# Mutating a minibinder against a Sporosarcina Toprim protein

The starting design is a 64-residue minibinder with three β-strands, and the model cannot say with confidence how it sits on its target, a Toprim domain-containing protein from Sporosarcina. All structures and binding effects here are computed, not measured.

Target: MKEQNNRGGPVVSDERVIIVEGGSDKKRLARILVEPVKIICTNGTVSPYRLEELLAPYEEHELFVFVDADEDGEKTRVLFKREFPEAIHLYTEKVYREVETTPYQVLATILQGADFKIRPEFLL

Starting design: GFERTTKYAYILTDREGRVYIHNLPPSVKTYADAEREVREIHAAQADRFVAAHLVEFIIERPVQ

Folding the sequences together gives this model.
């Protein structure tokens, strides 16, 4: 983007970051997505300080929280809603419980619903 | 605050276990209507697909 929308105002960026719980989740999403999307893993319990440290490089990125539909995931979402109120939350259906165990086609549908570009082999 | 959007999709499983997923249009706004639509879609293709499953998922976006 040339000189527009990058100084002093609200962040308007095509760059996006997805936050997941673990490396297996990251691999599954990376297989579905067309680049460039940064995928970051929390890798366990997240404190406000650790979260701020983890996301500091991405202040101008649009944040998407895509963690499991369980108690640990909900704790992470509550923290994100408090510390990063601009973040968008994507939910897998409760029957699948985890991003890791959600069928690729379901993940692709969720991501497409959030306006991510999906590799063609997952559009069917 | 957050704006919560509920979206619906369905999964069809063929006789060989292959899975196909499709979005339902945004005009389908309730679980009951989505379930009915999926049931009708499956019935129309029952000779090809042995199962159909409704997927309900939520996107929460911040309200500015």
């Amino acid at each position: 983007m040339k000189e527009q929308n990058n100084r002093g105002g609200p962040v308007v960026s095509d760059e996006r970051v997805i936050i997941v719980e673990g490396g297996s989740d990251k691999k599954r999403l990376a297989r579905i997505l067309v680049e460039p999307v940064k995928i970051i893993c929390t890798n366990g319990t997240v404190s406000p300080y650790r979260l701020e440290e983890l996301l500091a490089p991405y202040e101008e990125h649009e944040l998407f929280v895509f963690v499991d539909a369980d108690e640990d995931g909900e704790k992470t979402r509550v923290l994100f809603k408090r510390e990063f109120p601009e973040a968008i939350h994507l939910y897998t259906e409760k029957v699948y419980r985890e991003v890791e165990t959600t069928p690729y086609q379901v993940l692709a549908t969720i991501l497409q619903g959030a306006d991510f570009k999906i590799r063609p082999e997952f559009l069917l | 605050g957050f704006e919560r959007t509920t979206k619906y999709a369905y999964i069809l499983t063929d006789r060989e276990g292959r899975v196909y997923i499709h979005n339902l249009p945004p005009s389908v706004k309730t679980y009951a209507d989505a379930e009915r639509e999926v049931r009708e879609i499956h019935a129309a293709q029952a000779d090809r697909f042995v199962a159909a499953h409704l997927v309900e998922f939520i996107i929460e976006r911040p309200v500015q």

Each trial is compared with the working design, the highest-ranked variant up to that point.

## Trial 1: I21V

Binder Ile21, in the second strand, has no reliable contacts to read. What happens when I21V removes a methyl group?

Result: Predicted binding is about the same, and the binder's placement stays uncertain. The starting design remains the working design.

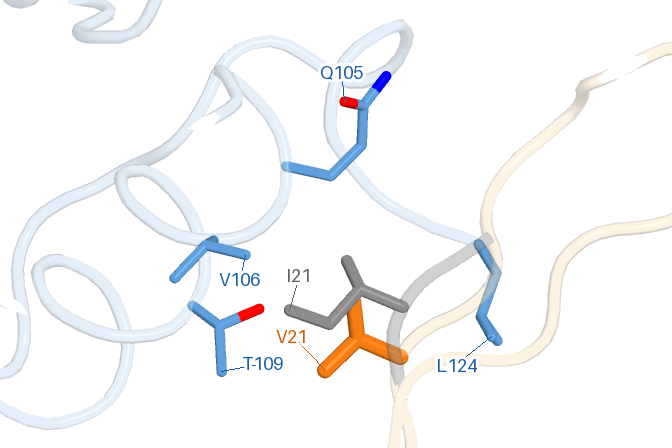
I21V near target Gln105, Val106, Thr109 and Leu124, with the old side chain gray, the new one orange and target residues blue. In every panel, a dashed line is a polar contact in that particular model; the text follows the consensus of the predictions, so the two can differ.

## Trial 2: E60T

Binder Glu60 lies in the third strand, its partners unresolved. How does E60T, trading its charge for a short, strand-favoring side chain, fare?

Result: The mutation is predicted to impair binding and is dropped. Neither version docks convincingly, so contacts cannot explain why.

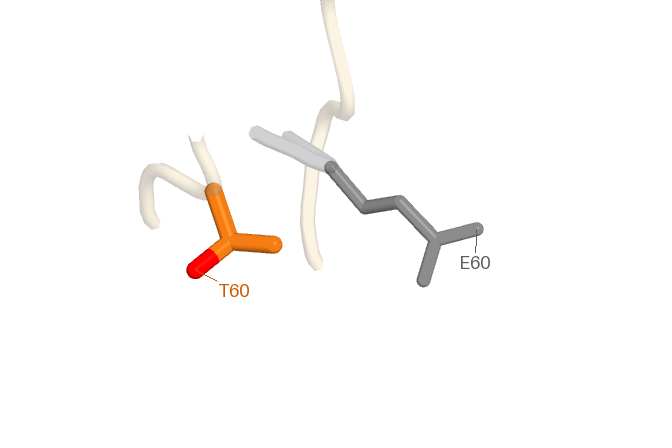
E60T, with the old binder laid onto the new pose and no target residue close enough to draw.

## Trial 3: Y20Q and I59T

Binder Tyr20 and Ile59, in the second and third strands, also lack assigned partners. What if Y20Q and I59T make both smaller and more polar?

Result: Predicted binding hardly moves, and no clear docking emerges. Neither mutation is kept.

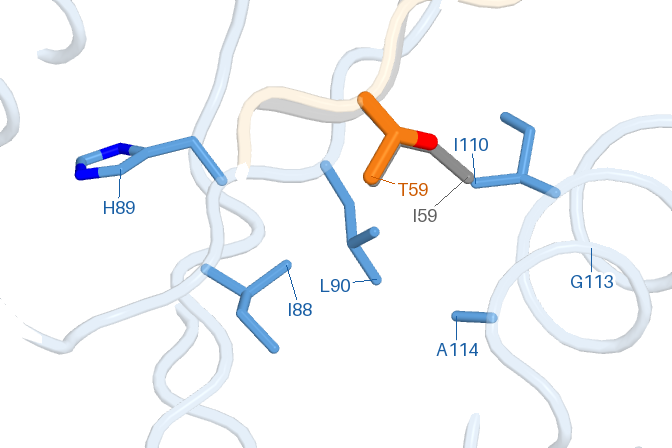
I59T among target Ile88, His89, Leu90, Ile110, Gly113 and Ala114.

## Trial 4: P62R

Binder Pro62 sits late in the third strand, without dependable contacts. What does P62R do by replacing its rigid ring with a flexible, positive side chain?

Result: It is predicted to improve binding and joins the working design. The binder now has a defined position, with Arg62 resting against target Pro85 and forming a salt bridge to Glu86. The charge pair may help, but so may simply removing proline, which lacks a backbone NH and suits strands poorly.

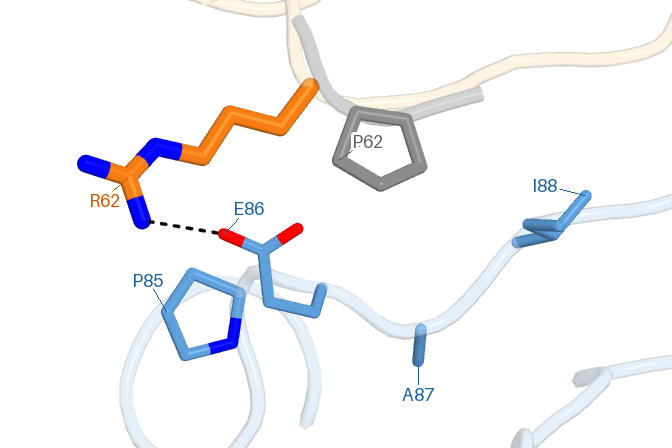
P62R beside target Pro85, Glu86, Ala87 and Ile88.

## Trial 5: V19S

In the second strand, binder Val19 touches target Gln105 and shares a backbone hydrogen bond with Leu124. Does V19S, introducing a small hydroxyl side chain, matter?

Result: Binding is predicted to be essentially unchanged, and Val19 stays. Ser19 gives up both interactions but lies against target Leu124, which may compensate.

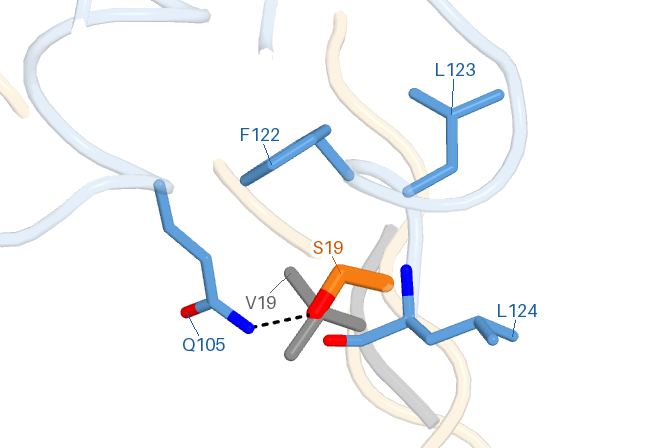
V19S with target Gln105, Phe122, Leu123 and Leu124.

## Trial 6: F2M and E56D

Binder Phe2, in the first strand, leans on target Lys81 and Pro85, while binder Glu56, in the third, grazes target Glu93. What follows from F2M and E56D, which preserve hydrophobicity and charge respectively?

Result: Together they are predicted to impair binding severely and are discarded. The binder loses its defined position. The missing aromatic ring is a plausible cause, though the shorter acid could contribute.

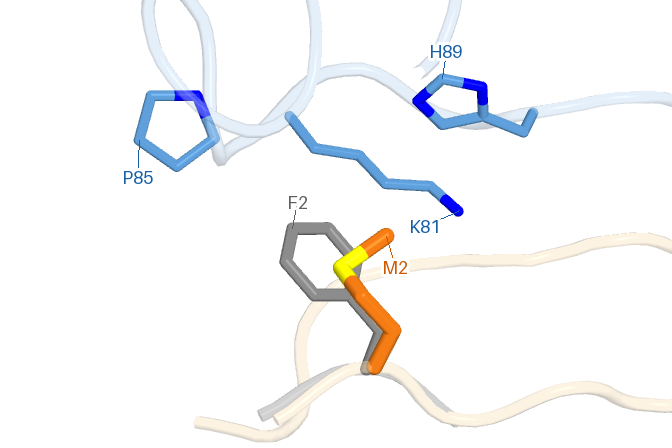
F2M near target Lys81, Pro85 and His89.

## Trial 7: A9M and H53V

The binder's first-strand Ala9 just reaches target Thr109, and its third-strand His53 brushes target Tyr96 and Val106. How do the more hydrophobic A9M and H53V compare?

Result: Predicted binding is greatly impaired, so neither is kept. Docking becomes uncertain. Methionine may crowd a space sized for alanine, but the two effects are not separated.

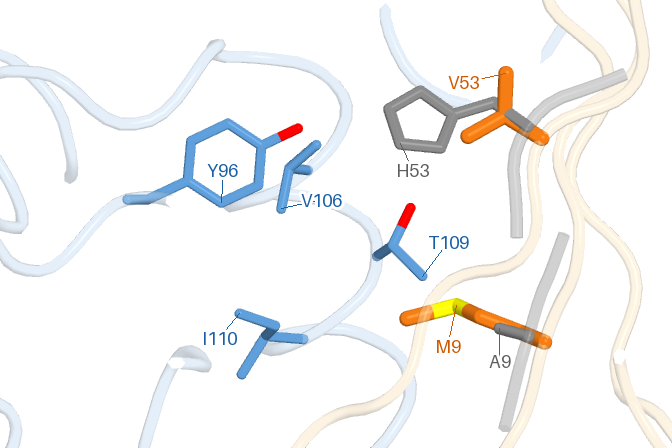
A9M and H53V laid onto the earlier pose, with target Tyr96, Val106, Thr109 and Ile110.

## Trial 8: F2I and Y20T

Binder Phe2 meets target Lys81 and Pro85, and binder Tyr20 meets target Leu124. What happens when F2I and Y20T exchange both rings for β-branched side chains?

Result: The pair is predicted to impair binding sharply and is set aside. No reliable arrangement remains. Perhaps compact side chains cannot cover the same surface, though either mutation could be responsible.

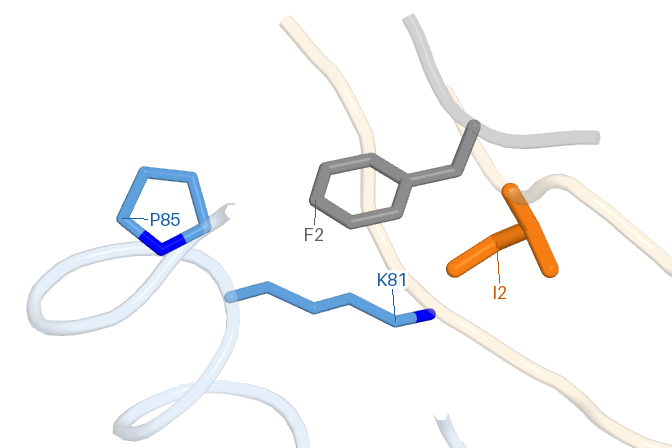
F2I laid onto the earlier pose, beside target Lys81 and Pro85.

## Trial 9: R61W

Binder Arg61, in the third strand, lies against target Ile88. How does this hydrophobic neighbor receive the large ring of R61W?

Result: The model predicts heavily impaired binding, and Arg61 stays. The variant cannot be placed reliably, possibly because a rigid indole does not fit where arginine's slender chain can bend.

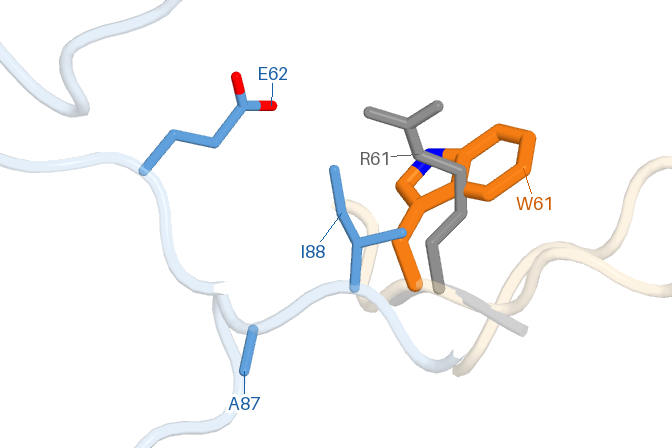
R61W with target Glu62, Ala87 and Ile88.

## Trial 10: E60W

Binder Glu60 now forms a salt bridge with target Lys81, pairs backbones with His89, and both touches and hydrogen-bonds to Tyr91. What does E60W make of this site?

Result: It is predicted to impair binding severely and is dropped. Docking is again unresolved. Since threonine also fared worse, the carboxylate's polar interactions probably matter.

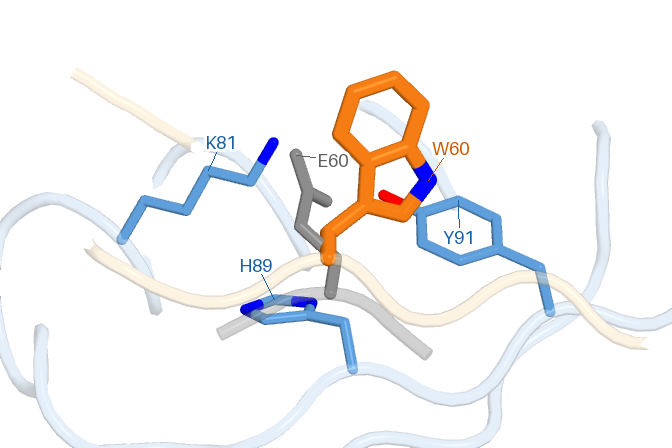
E60W laid onto the earlier pose, with target Lys81, His89 and Tyr91.

## Trial 11: F57N and I58L

In the third strand, binder Phe57 covers the target's helical Ile110 and Gly113, while binder Ile58 meets target Tyr91 through packing and a backbone hydrogen bond. What comes of F57N with I58L?

Result: A large impairment of binding is predicted, and both are discarded. The binder has no settled position. Asparagine may be too polar for this patch, and leucine favors strands less than isoleucine does.

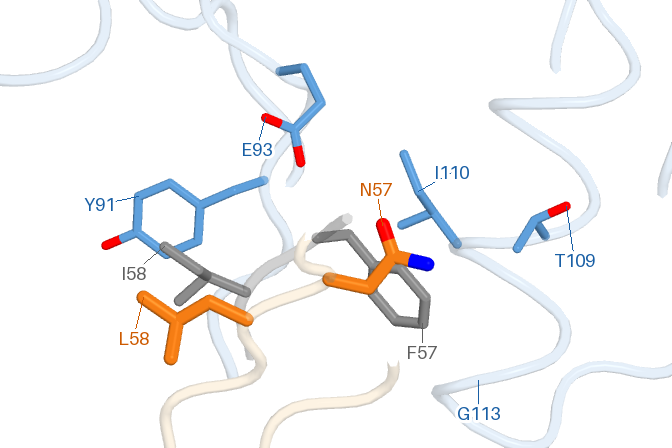
F57N and I58L among target Tyr91, Glu93, Thr109, Ile110 and Gly113.

## Trial 12: F2R and I21V

Binder Phe2 sits against target Lys81 and Pro85, and binder Ile21 against target Thr109. What if F2R adds a charge while I21V trims bulk?

Result: The combination is predicted to impair binding and is not kept. Arg2 hydrogen-bonds to the backbone of target Pro85 and Ala87, but lies against the similarly positive Lys81. Binder Val21 touches target Gln105 and Thr109, and other contacts shift. Because I21V alone was neutral, albeit before docking was defined, charge repulsion or the lost ring seems the likelier cause.

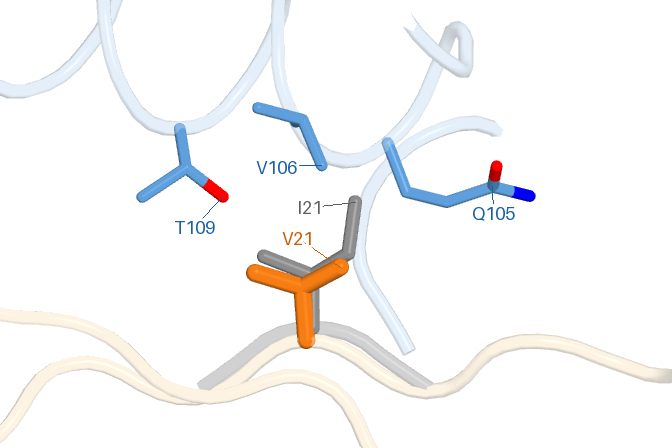
I21V, with the old binder laid onto the new pose, near target Gln105, Val106 and Thr109.

## Trial 13: F57V and R62E

Binder Phe57 contacts target Ile110 and Gly113; binder Arg62 contacts target Pro85 and pairs with Glu86. What happens when F57V shrinks one and R62E reverses the other's charge?

Result: The pair is predicted to improve binding, and both enter the working design. Val57 keeps its predecessor's partners and adds target Thr109. Binder Glu62 retains target Pro85 without the salt bridge. Binder Ile58 loses its backbone bond to target Tyr91, and binder Ile59 its contact with target Leu90. A nonpolar, strand-favoring valine may outweigh these losses, but neither mutation is tested alone.

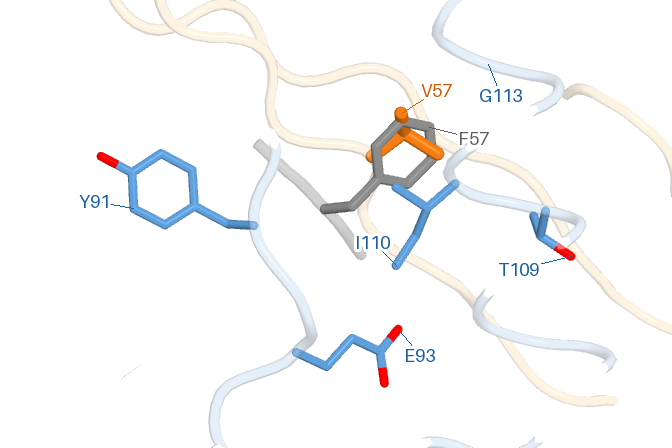
F57V with target Tyr91, Glu93, Thr109, Ile110 and Gly113.

## Trial 14: H53L

Binder His53 makes only glancing contact with target Glu93, Tyr96 and Val106. Does the nonpolar side chain of H53L change anything?

Result: Binding is predicted to improve, and the mutation is carried forward. Leu53 only skims target Tyr96 and Val106, so contacts explain little. Leucine may suit these nonpolar neighbors; the earlier valine here came with A9M and cannot be judged separately.

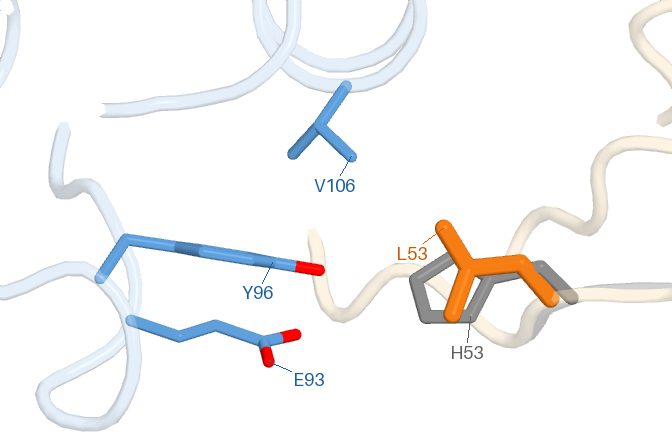
H53L near target Glu93, Tyr96 and Val106.

## Trial 15: F2G

Binder Phe2 still rests on target Lys81 and Pro85. What does removing its side chain with F2G do?

Result: This is predicted to impair binding, so Phe2 stays. Gly2 makes no consistent target contact, and binder Arg4 and Val57 lose packing against target Tyr91 and Thr109 respectively, although binder Arg61 gains a salt bridge to target Glu62. The ring probably anchors the first strand, consistent with every other substitution here.

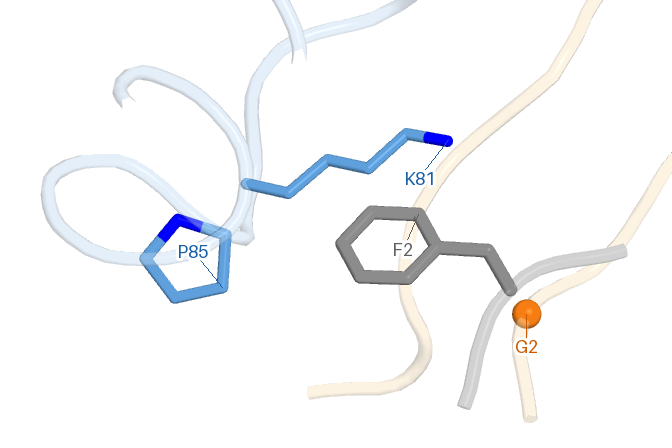
F2G beside target Lys81 and Pro85.

## Trial 16: I21S

Binder Ile21 lies against Ala108 and Thr109 of a target helix. How does the small, polar replacement I21S fare?

Result: Predicted binding stays about level, and Ile21 is retained. Ser21 touches target Leu123 instead, and binder Arg18 reaches target Leu124, perhaps offsetting the lost packing.

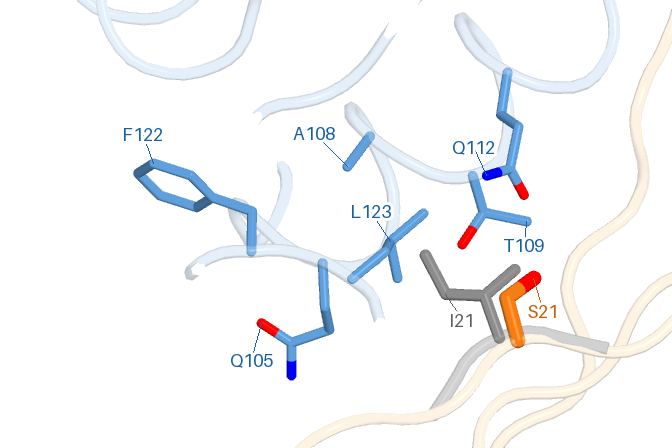
I21S among target Gln105, Ala108, Thr109, Gln112, Phe122 and Leu123.

## What the target wants

The best design, from trial 14, carries H53L, F57V and P62E relative to the start and is predicted to bind far better, with a confidently modelled interface.

Final design: GFERTTKYAYILTDREGRVYIHNLPPSVKTYADAEREVREIHAAQADRFVAALLVEVIIEREVQ

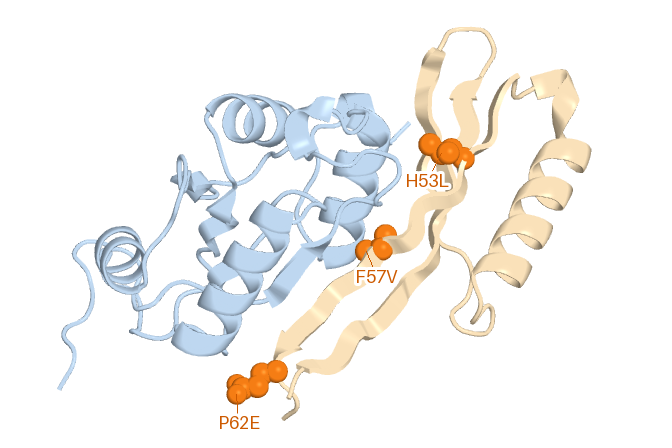
The final complex, with the target pale blue, the binder pale orange and side chains that differ from the start as orange spheres.

The predictions favor an interface carried mainly by the binder's third strand. They prefer glutamate at binder position 60, engaging target Lys81 and Tyr91 while its backbone pairs with His89, and phenylalanine at binder position 2, covering target Lys81 and Pro85. Nonpolar binder Val55, Val57 and Ile59 line the target's helical surface from Val106 to Ala114.

Elsewhere on the binder, the predictions favor leucine over histidine at 53 and flexible arginine at 61. Position 62 accommodates either charge, suggesting that avoiding proline matters more than a salt bridge, and positions 19 and 21 tolerate serine.

They disfavor replacing binder Phe2 or Glu60 and placing tryptophan at 61. On the weaker evidence of paired mutations, they also argue against a bulky side chain at 9 or a polar one at 57.